# Shaping a nanobody against a DUF3168 protein

The target was a DUF3168 domain-containing protein from Actinomycetes, possibly one domain of it, and the binder was a 115-residue nanobody. All structures and binding outcomes here came from computational prediction, not measurement.

Target: MSTAAVPLLTAIFARLSGSAALQARGVRVYDEVPETAVTPYVTLGDPSELPSDQHDAQGLDVDLDLHVWSRYRGYKEAAEIVALLHAELDRKPLPVDGFTNVSIAAGGARYMRDPDPELRHGVAPFRVWLTVDSTP

Starting design: QVQLVESGGGLVQAGGSLRLSCAASGFTVSRRNMAWYRQAPGKEREWVAAIKKGGGSTKYADSVKGRFTISRDNAKNTVYLQMNSLKPEDTAVYYCYVVNRNEYWGQGTQVTVSA

The predicted pose of the binder on its target:
Amino acid sequence: MSTAAVPLLTAIFARLSGSAALQARGVRVYDEVPETAVTPYVTLGDPSELPSDQHDAQGLDVDLDLHVWSRYRGYKEAAEIVALLHAELDRKPLPVDGFTNVSIAAGGARYMRDPDPELRHGVAPFRVWLTVDSTP
Amino acid sequence: QVQLVESGGGLVQAGGSLRLSCAASGFTVSRRNMAWYRQAPGKEREWVAAIKKGGGSTKYADSVKGRFTISRDNAKNTVYLQMNSLKPEDTAVYYCYVVNRNEYWGQGTQVTVSA
């Protein structure tokens, strides 16, 4: 069974790291968050992969949360950044190395206070469907 | 599934001590920021203390600084709140809190401090 985790996260990281809109807001994107990270920033959550039945091809159905971290009092900054994540990814073409027929869709947003009382957390779930590329 | 189970509450006289425990499952306590909140009758839930993931630095509400200590035992996957020099105004239901994709609260443990 092929796994999409590394190539998918690589593709999403590249898309978001190259986003002019996120850059204009000073939003950094991390896979592994450094101790010195300055809010606001986005982290990639752990993907959850399930096989998807297909006639002649192996498909994967992937759930992935993107996380927004903000120290703005209230949820306005986190919500605005989630909207940018939606704009960059929702139903947009996303080339993923080793896969074809890639589709990605946003699954809404949730906002909550972190146990650190100065920190606000936004969660943007995404659903991704991919087919393993069997071309030689 | 994430679960948080608080214990250790009870009735204690002013000036006394209690240690609350928050047993966690479904995640590793050292990998998430964790907090204690409390809610007195008729009041909003208020933040009490937090312990940061990784190195475990701590923060406290002004009303409890110097009296309460948050800690964790990674081997037992448990977070503690040591409450010393208790006052009647500390009377509340105490809740453990974590975010792991969603917000998770424990069921709460009652602390009652009598004069």

Numbering runs sequentially along each chain and follows no antibody scheme.

The starting nanobody sat around the target's D114–L119 loop and neighbouring strands. Binder residues N33, A35, Y97 and V99 surrounded target P115. N33 also hydrogen-bonded to target D114, and Y97 to the backbone of target R113. Framework residue W47 bonded to the P115 backbone and leaned on target P117, while K59 in CDR2 paired with target D116 and E118. In CDR3, R101 formed a salt bridge with target D65, N102 bonded to target R110, and V99 and E103 lay against target M112.

Each variant carried swaps in the binder and was compared with the template, the best design up to that point.

## 1. N100I

N100I on the binder moved predicted binding up relative to the starting design. This CDR3 asparagine had made no steady contact, whereas isoleucine grazed target H67 and H121. A nonpolar side chain may suit the edge of those rings, though such faint contact explains little. I100 entered the template.

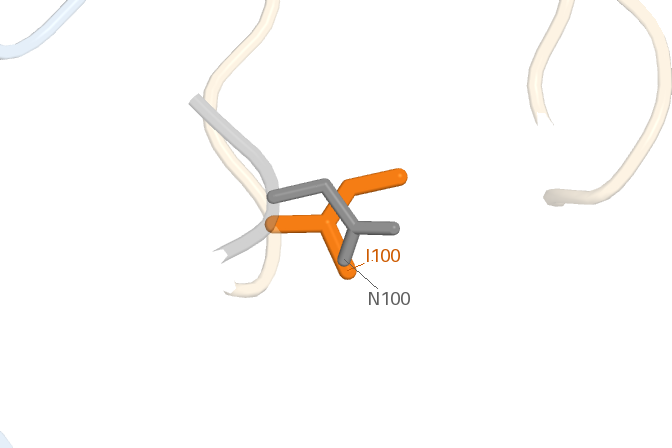
N100I, with no target residue near enough to draw; close-ups show old side chains in gray, new ones in orange and target residues in blue. Here and below, any dashes link polar atoms that lie close in one sampled model; the text counts only contacts that most of the models share.

## 2. K59G

What K59G produced was much weaker predicted binding. The lysine had formed salt bridges with target D116 and E118, despite the like charge of target R71 nearby. With glycine, the nanobody could not be placed reliably, suggesting that attraction to the acidic loop outweighed that repulsion. K59 stayed.

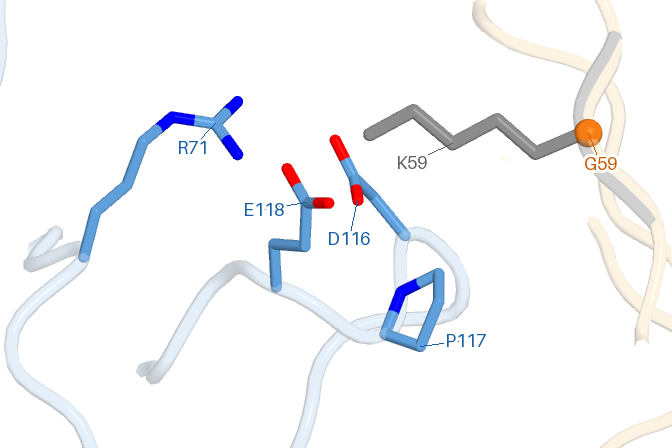
K59G laid onto the earlier pose, with target R71, D116, P117 and E118.

## 3. N33L

On the matter of N33L, predicted binding suffered badly. The CDR1 asparagine had bonded to target D114 while resting against P115, and the variant found no dependable pose. Leucine is similar in size but cannot donate a side-chain hydrogen bond, so it probably left the aspartate without a partner. N33 stayed.

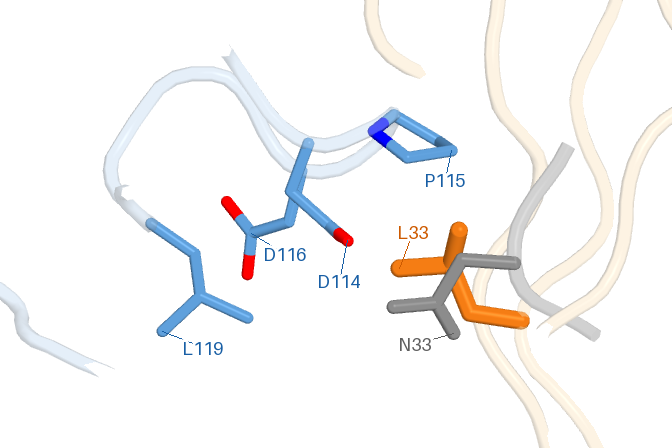
N33L with target D114, P115, D116 and L119.

## 4. G55F/Y97M

G55F/Y97M sent predicted binding far below the template's, leaving the binding position uncertain. G55 in CDR2 had made no steady contact, while Y97 in CDR3 had touched target P115 and bonded to the R113 backbone. Methionine lacks tyrosine's ring and hydroxyl, but new bulk at 55 could also have hurt. Neither swap was kept.

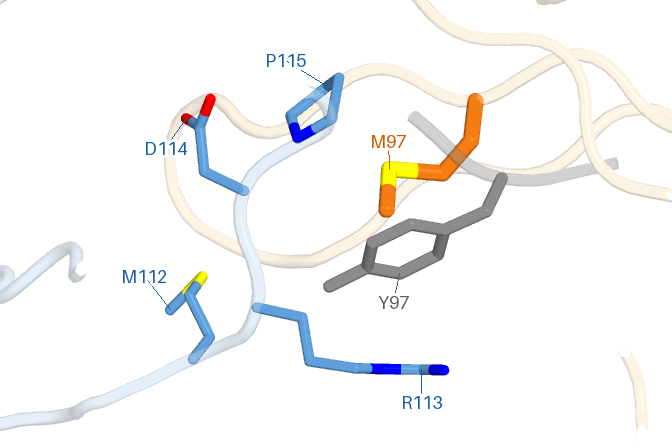
Y97M with target M112, R113, D114 and P115.

## 5. K53R/G54F

K53R/G54F produced tighter predicted binding. Neither CDR2 position had touched the target steadily before. Now R53 brushed target V33, and F54 lay against target V33, P34 and E35. An aromatic ring suits valine and proline surfaces, so covering this loop may have helped, although the swaps were not tested separately. Both entered the template.

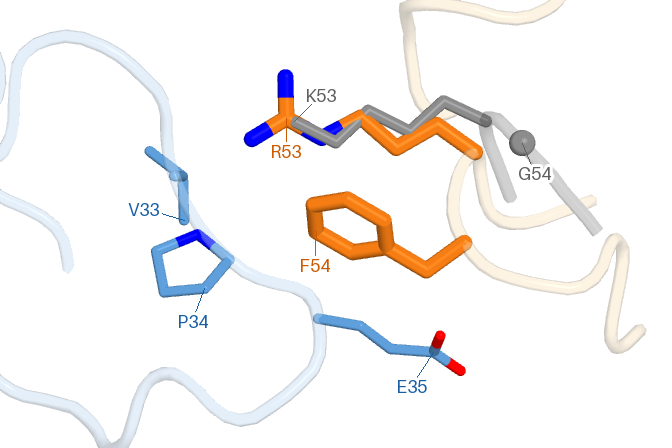
K53R and G54F with target V33, P34 and E35.

## 6. F54K/V99L

With F54K/V99L, predicted binding suffered heavily, and no trustworthy pose emerged. F54 had covered target V33–E35, and V99 had nestled against target M112, P115 and H121. Lysine may have fitted the partly nonpolar loop poorly, or the longer leucine may have crowded the space at 99. The pair was dropped.

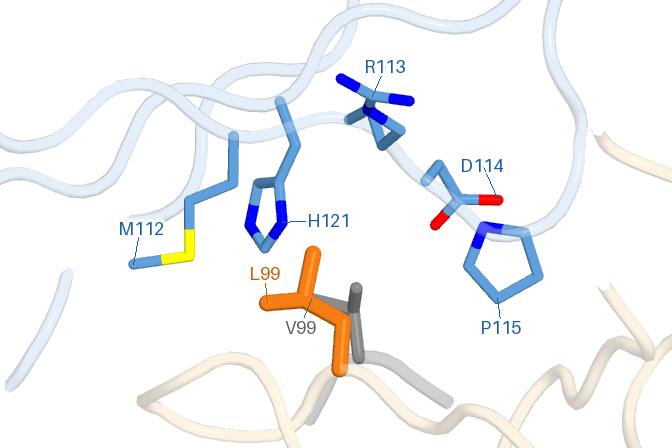
V99L with target M112, R113, D114, P115 and H121.

## 7. Y97K

Y97K brought predicted binding down against the template. Lysine preserved the hydrogen bond to the target R113 backbone but lost the contact with P115. Elsewhere, binder N33 settled against target D114 and binder R53 bonded to target Y41, without making up the difference. The hydrogen bond alone was apparently insufficient, and Y97 stayed.

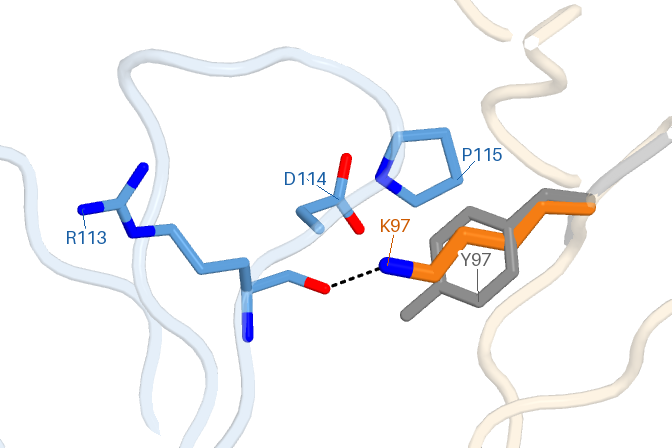
Y97K with target R113, D114 and P115.

## 8. Y97F

What Y97F produced was weaker predicted binding. The ring lay against target R113 and P115, but without the hydroxyl the backbone hydrogen bond disappeared. Binder E103 gained a salt bridge with target R113, while binder N102 lost its bond to target R110. Together with Y97K, this suggested that tyrosine served by supplying both a ring and a donor. It was retained.

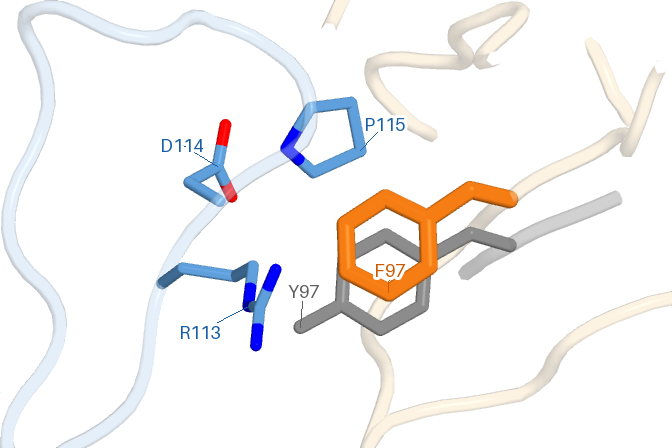
Y97F with target R113, D114 and P115.

## 9. R101S/N102Y

As for R101S/N102Y, predicted binding improved. Serine replaced the salt bridge to target D65 with a hydrogen bond, and its backbone still bonded to target R110. At 102, a hydrogen bond to R110 gave way to tyrosine lying against that residue. Aromatic rings pair well with arginine, and removing a positive charge near R110 may also have helped, but neither swap could be credited alone. Both entered the template.

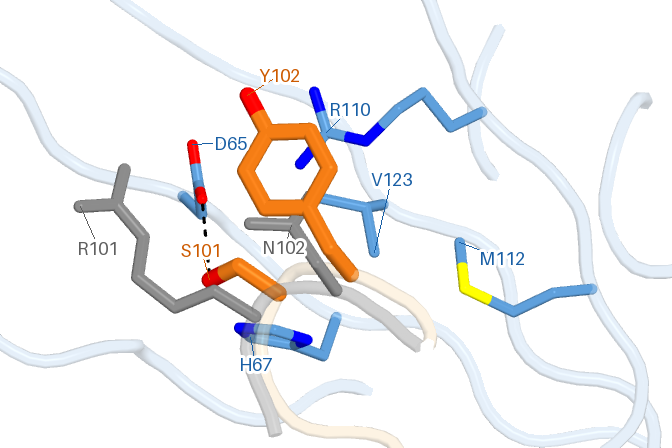
R101S and N102Y with target D65, H67, R110, M112 and V123.

## 10. G55A/Y97T

G55A/Y97T left predicted binding far down on the template. Alanine at 55 skimmed target E35, just as glycine did in the template. Threonine at 97 lost the bond to the target R113 backbone and only grazed P115, presumably being too short. The contacts pointed to position 97, though this pair could not establish that. Neither swap was kept.

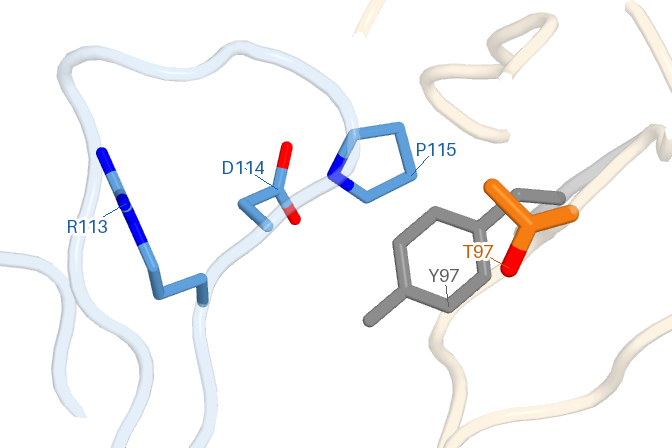
Y97T with target R113, D114 and P115.

## 11. Y97I/I100T

Y97I/I100T produced much weaker predicted binding and no reliable placement. Isoleucine could not reproduce tyrosine's bond to the target R113 backbone or its flat face against P115. Threonine also made position 100 more polar where it had brushed target H67 and H121, and its share of the loss was unknown. The template stood.

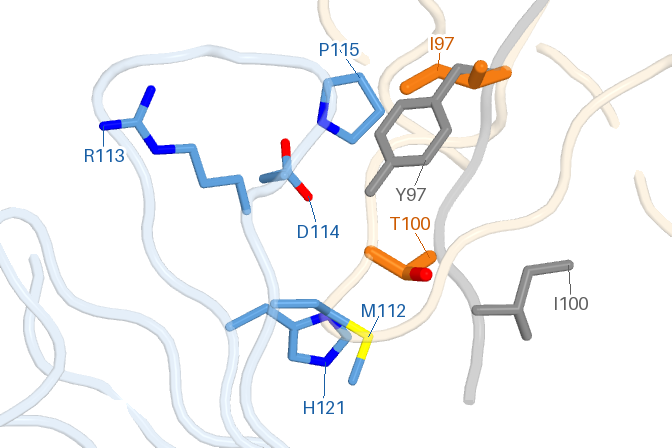
Y97I and I100T laid onto the earlier pose, with target M112, R113, D114, P115 and H121.

## 12. Y97T

On the matter of Y97T alone, predicted binding suffered severely, and the pose could not be resolved with confidence. This swap was therefore enough to cause a large loss without G55A. Threonine has a hydroxyl, but probably cannot carry it to the target R113 backbone or cover P115 as tyrosine did. Y97 stayed.

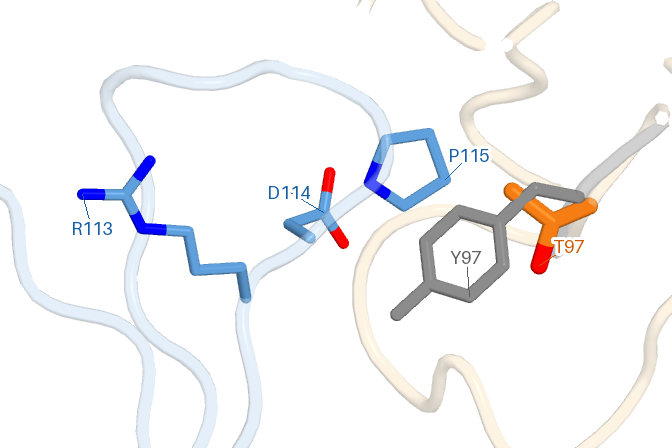
Y97T laid onto the earlier pose, with target R113, D114 and P115.

## 13. I100L

I100L left predicted binding about level with the template. Leucine brushed target H67 and H121 as isoleucine had, and also grazed V123. This peripheral position seemed to tolerate either nonpolar shape. With no clear gain, I100 remained.

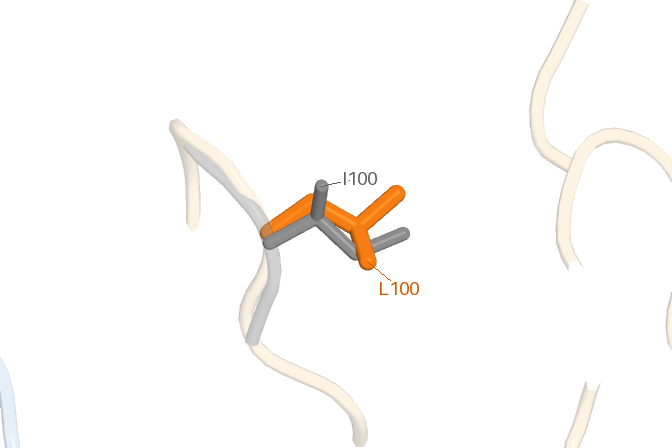
I100L, with no target residue near enough to draw.

## 14. N33G/R53T

What N33G/R53T produced was far weaker predicted binding. Glycine lost the bond to target D114 and kept only a faint touch on P115. In the template, R53 lay against target V33 and bonded to Y41, whereas the shorter threonine made no steady contact. Either loss could have mattered, and the pair was dropped.

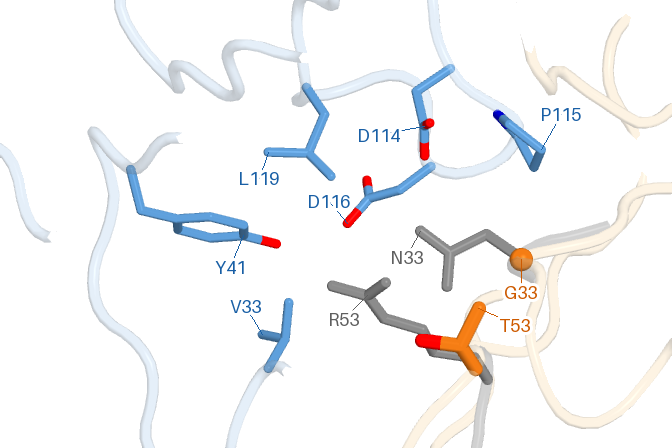
N33G and R53T with target V33, Y41, D114, P115, D116 and L119.

## 15. N33G/R53V

With N33G/R53V, predicted binding suffered, though less than with the previous pair. Glycine again gave up the bond to target D114 and only grazed P115, and valine held neither V33 nor Y41. The contacts did not explain why valine fared better than threonine. The template was unchanged.

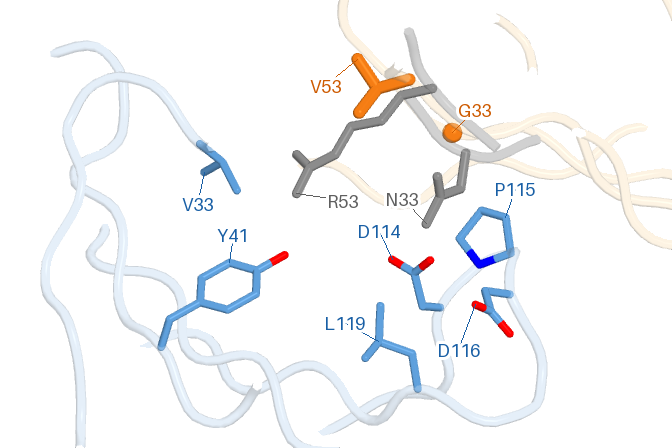
N33G and R53V with target V33, Y41, D114, P115, D116 and L119.

## What this target wants

The best design was variant 9, carrying K53R/G54F/N100I/R101S/N102Y. Its predicted binding was far better than that of the start, with moderate confidence in the modelled interface.

Final design: QVQLVESGGGLVQAGGSLRLSCAASGFTVSRRNMAWYRQAPGKEREWVAAIKRFGGSTKYADSVKGRFTISRDNAKNTVYLQMNSLKPEDTAVYYCYVVISYEYWGQGTQVTVSA

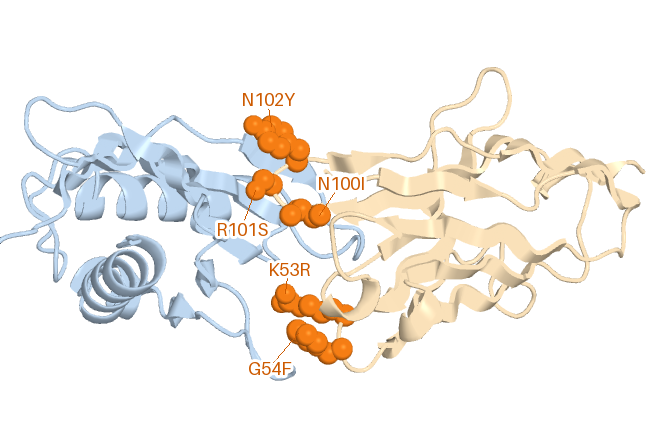
The whole final complex, with the target in pale blue, the binder in pale orange and side chains changed from the start as orange spheres.

The predictions favored a close fit around target P115 and its acidic loop. On the binder, that meant tyrosine at 97 for both its ring and its hydroxyl, asparagine at 33 to bond with target D114, and lysine at 59 facing target D116 and E118. Binder A35, W47 and V99 completed this core, and K52 also paired with target D116, though none of these was tested alone.

Around the core, the predictions favored isoleucine or leucine at 100, and S101 with Y102 facing target D65 and R110. They also favored R53 with F54 near target V33. R53 reached target Y41 as well, but F54 was not among the final model's main contacts, so its role remained uncertain.

The changes to avoid, by these predictions, were those that stripped the core of a polar partner or of close packing: removing the lysine at 59, making 33 nonpolar, or giving 97 a side chain that did only part of tyrosine's job.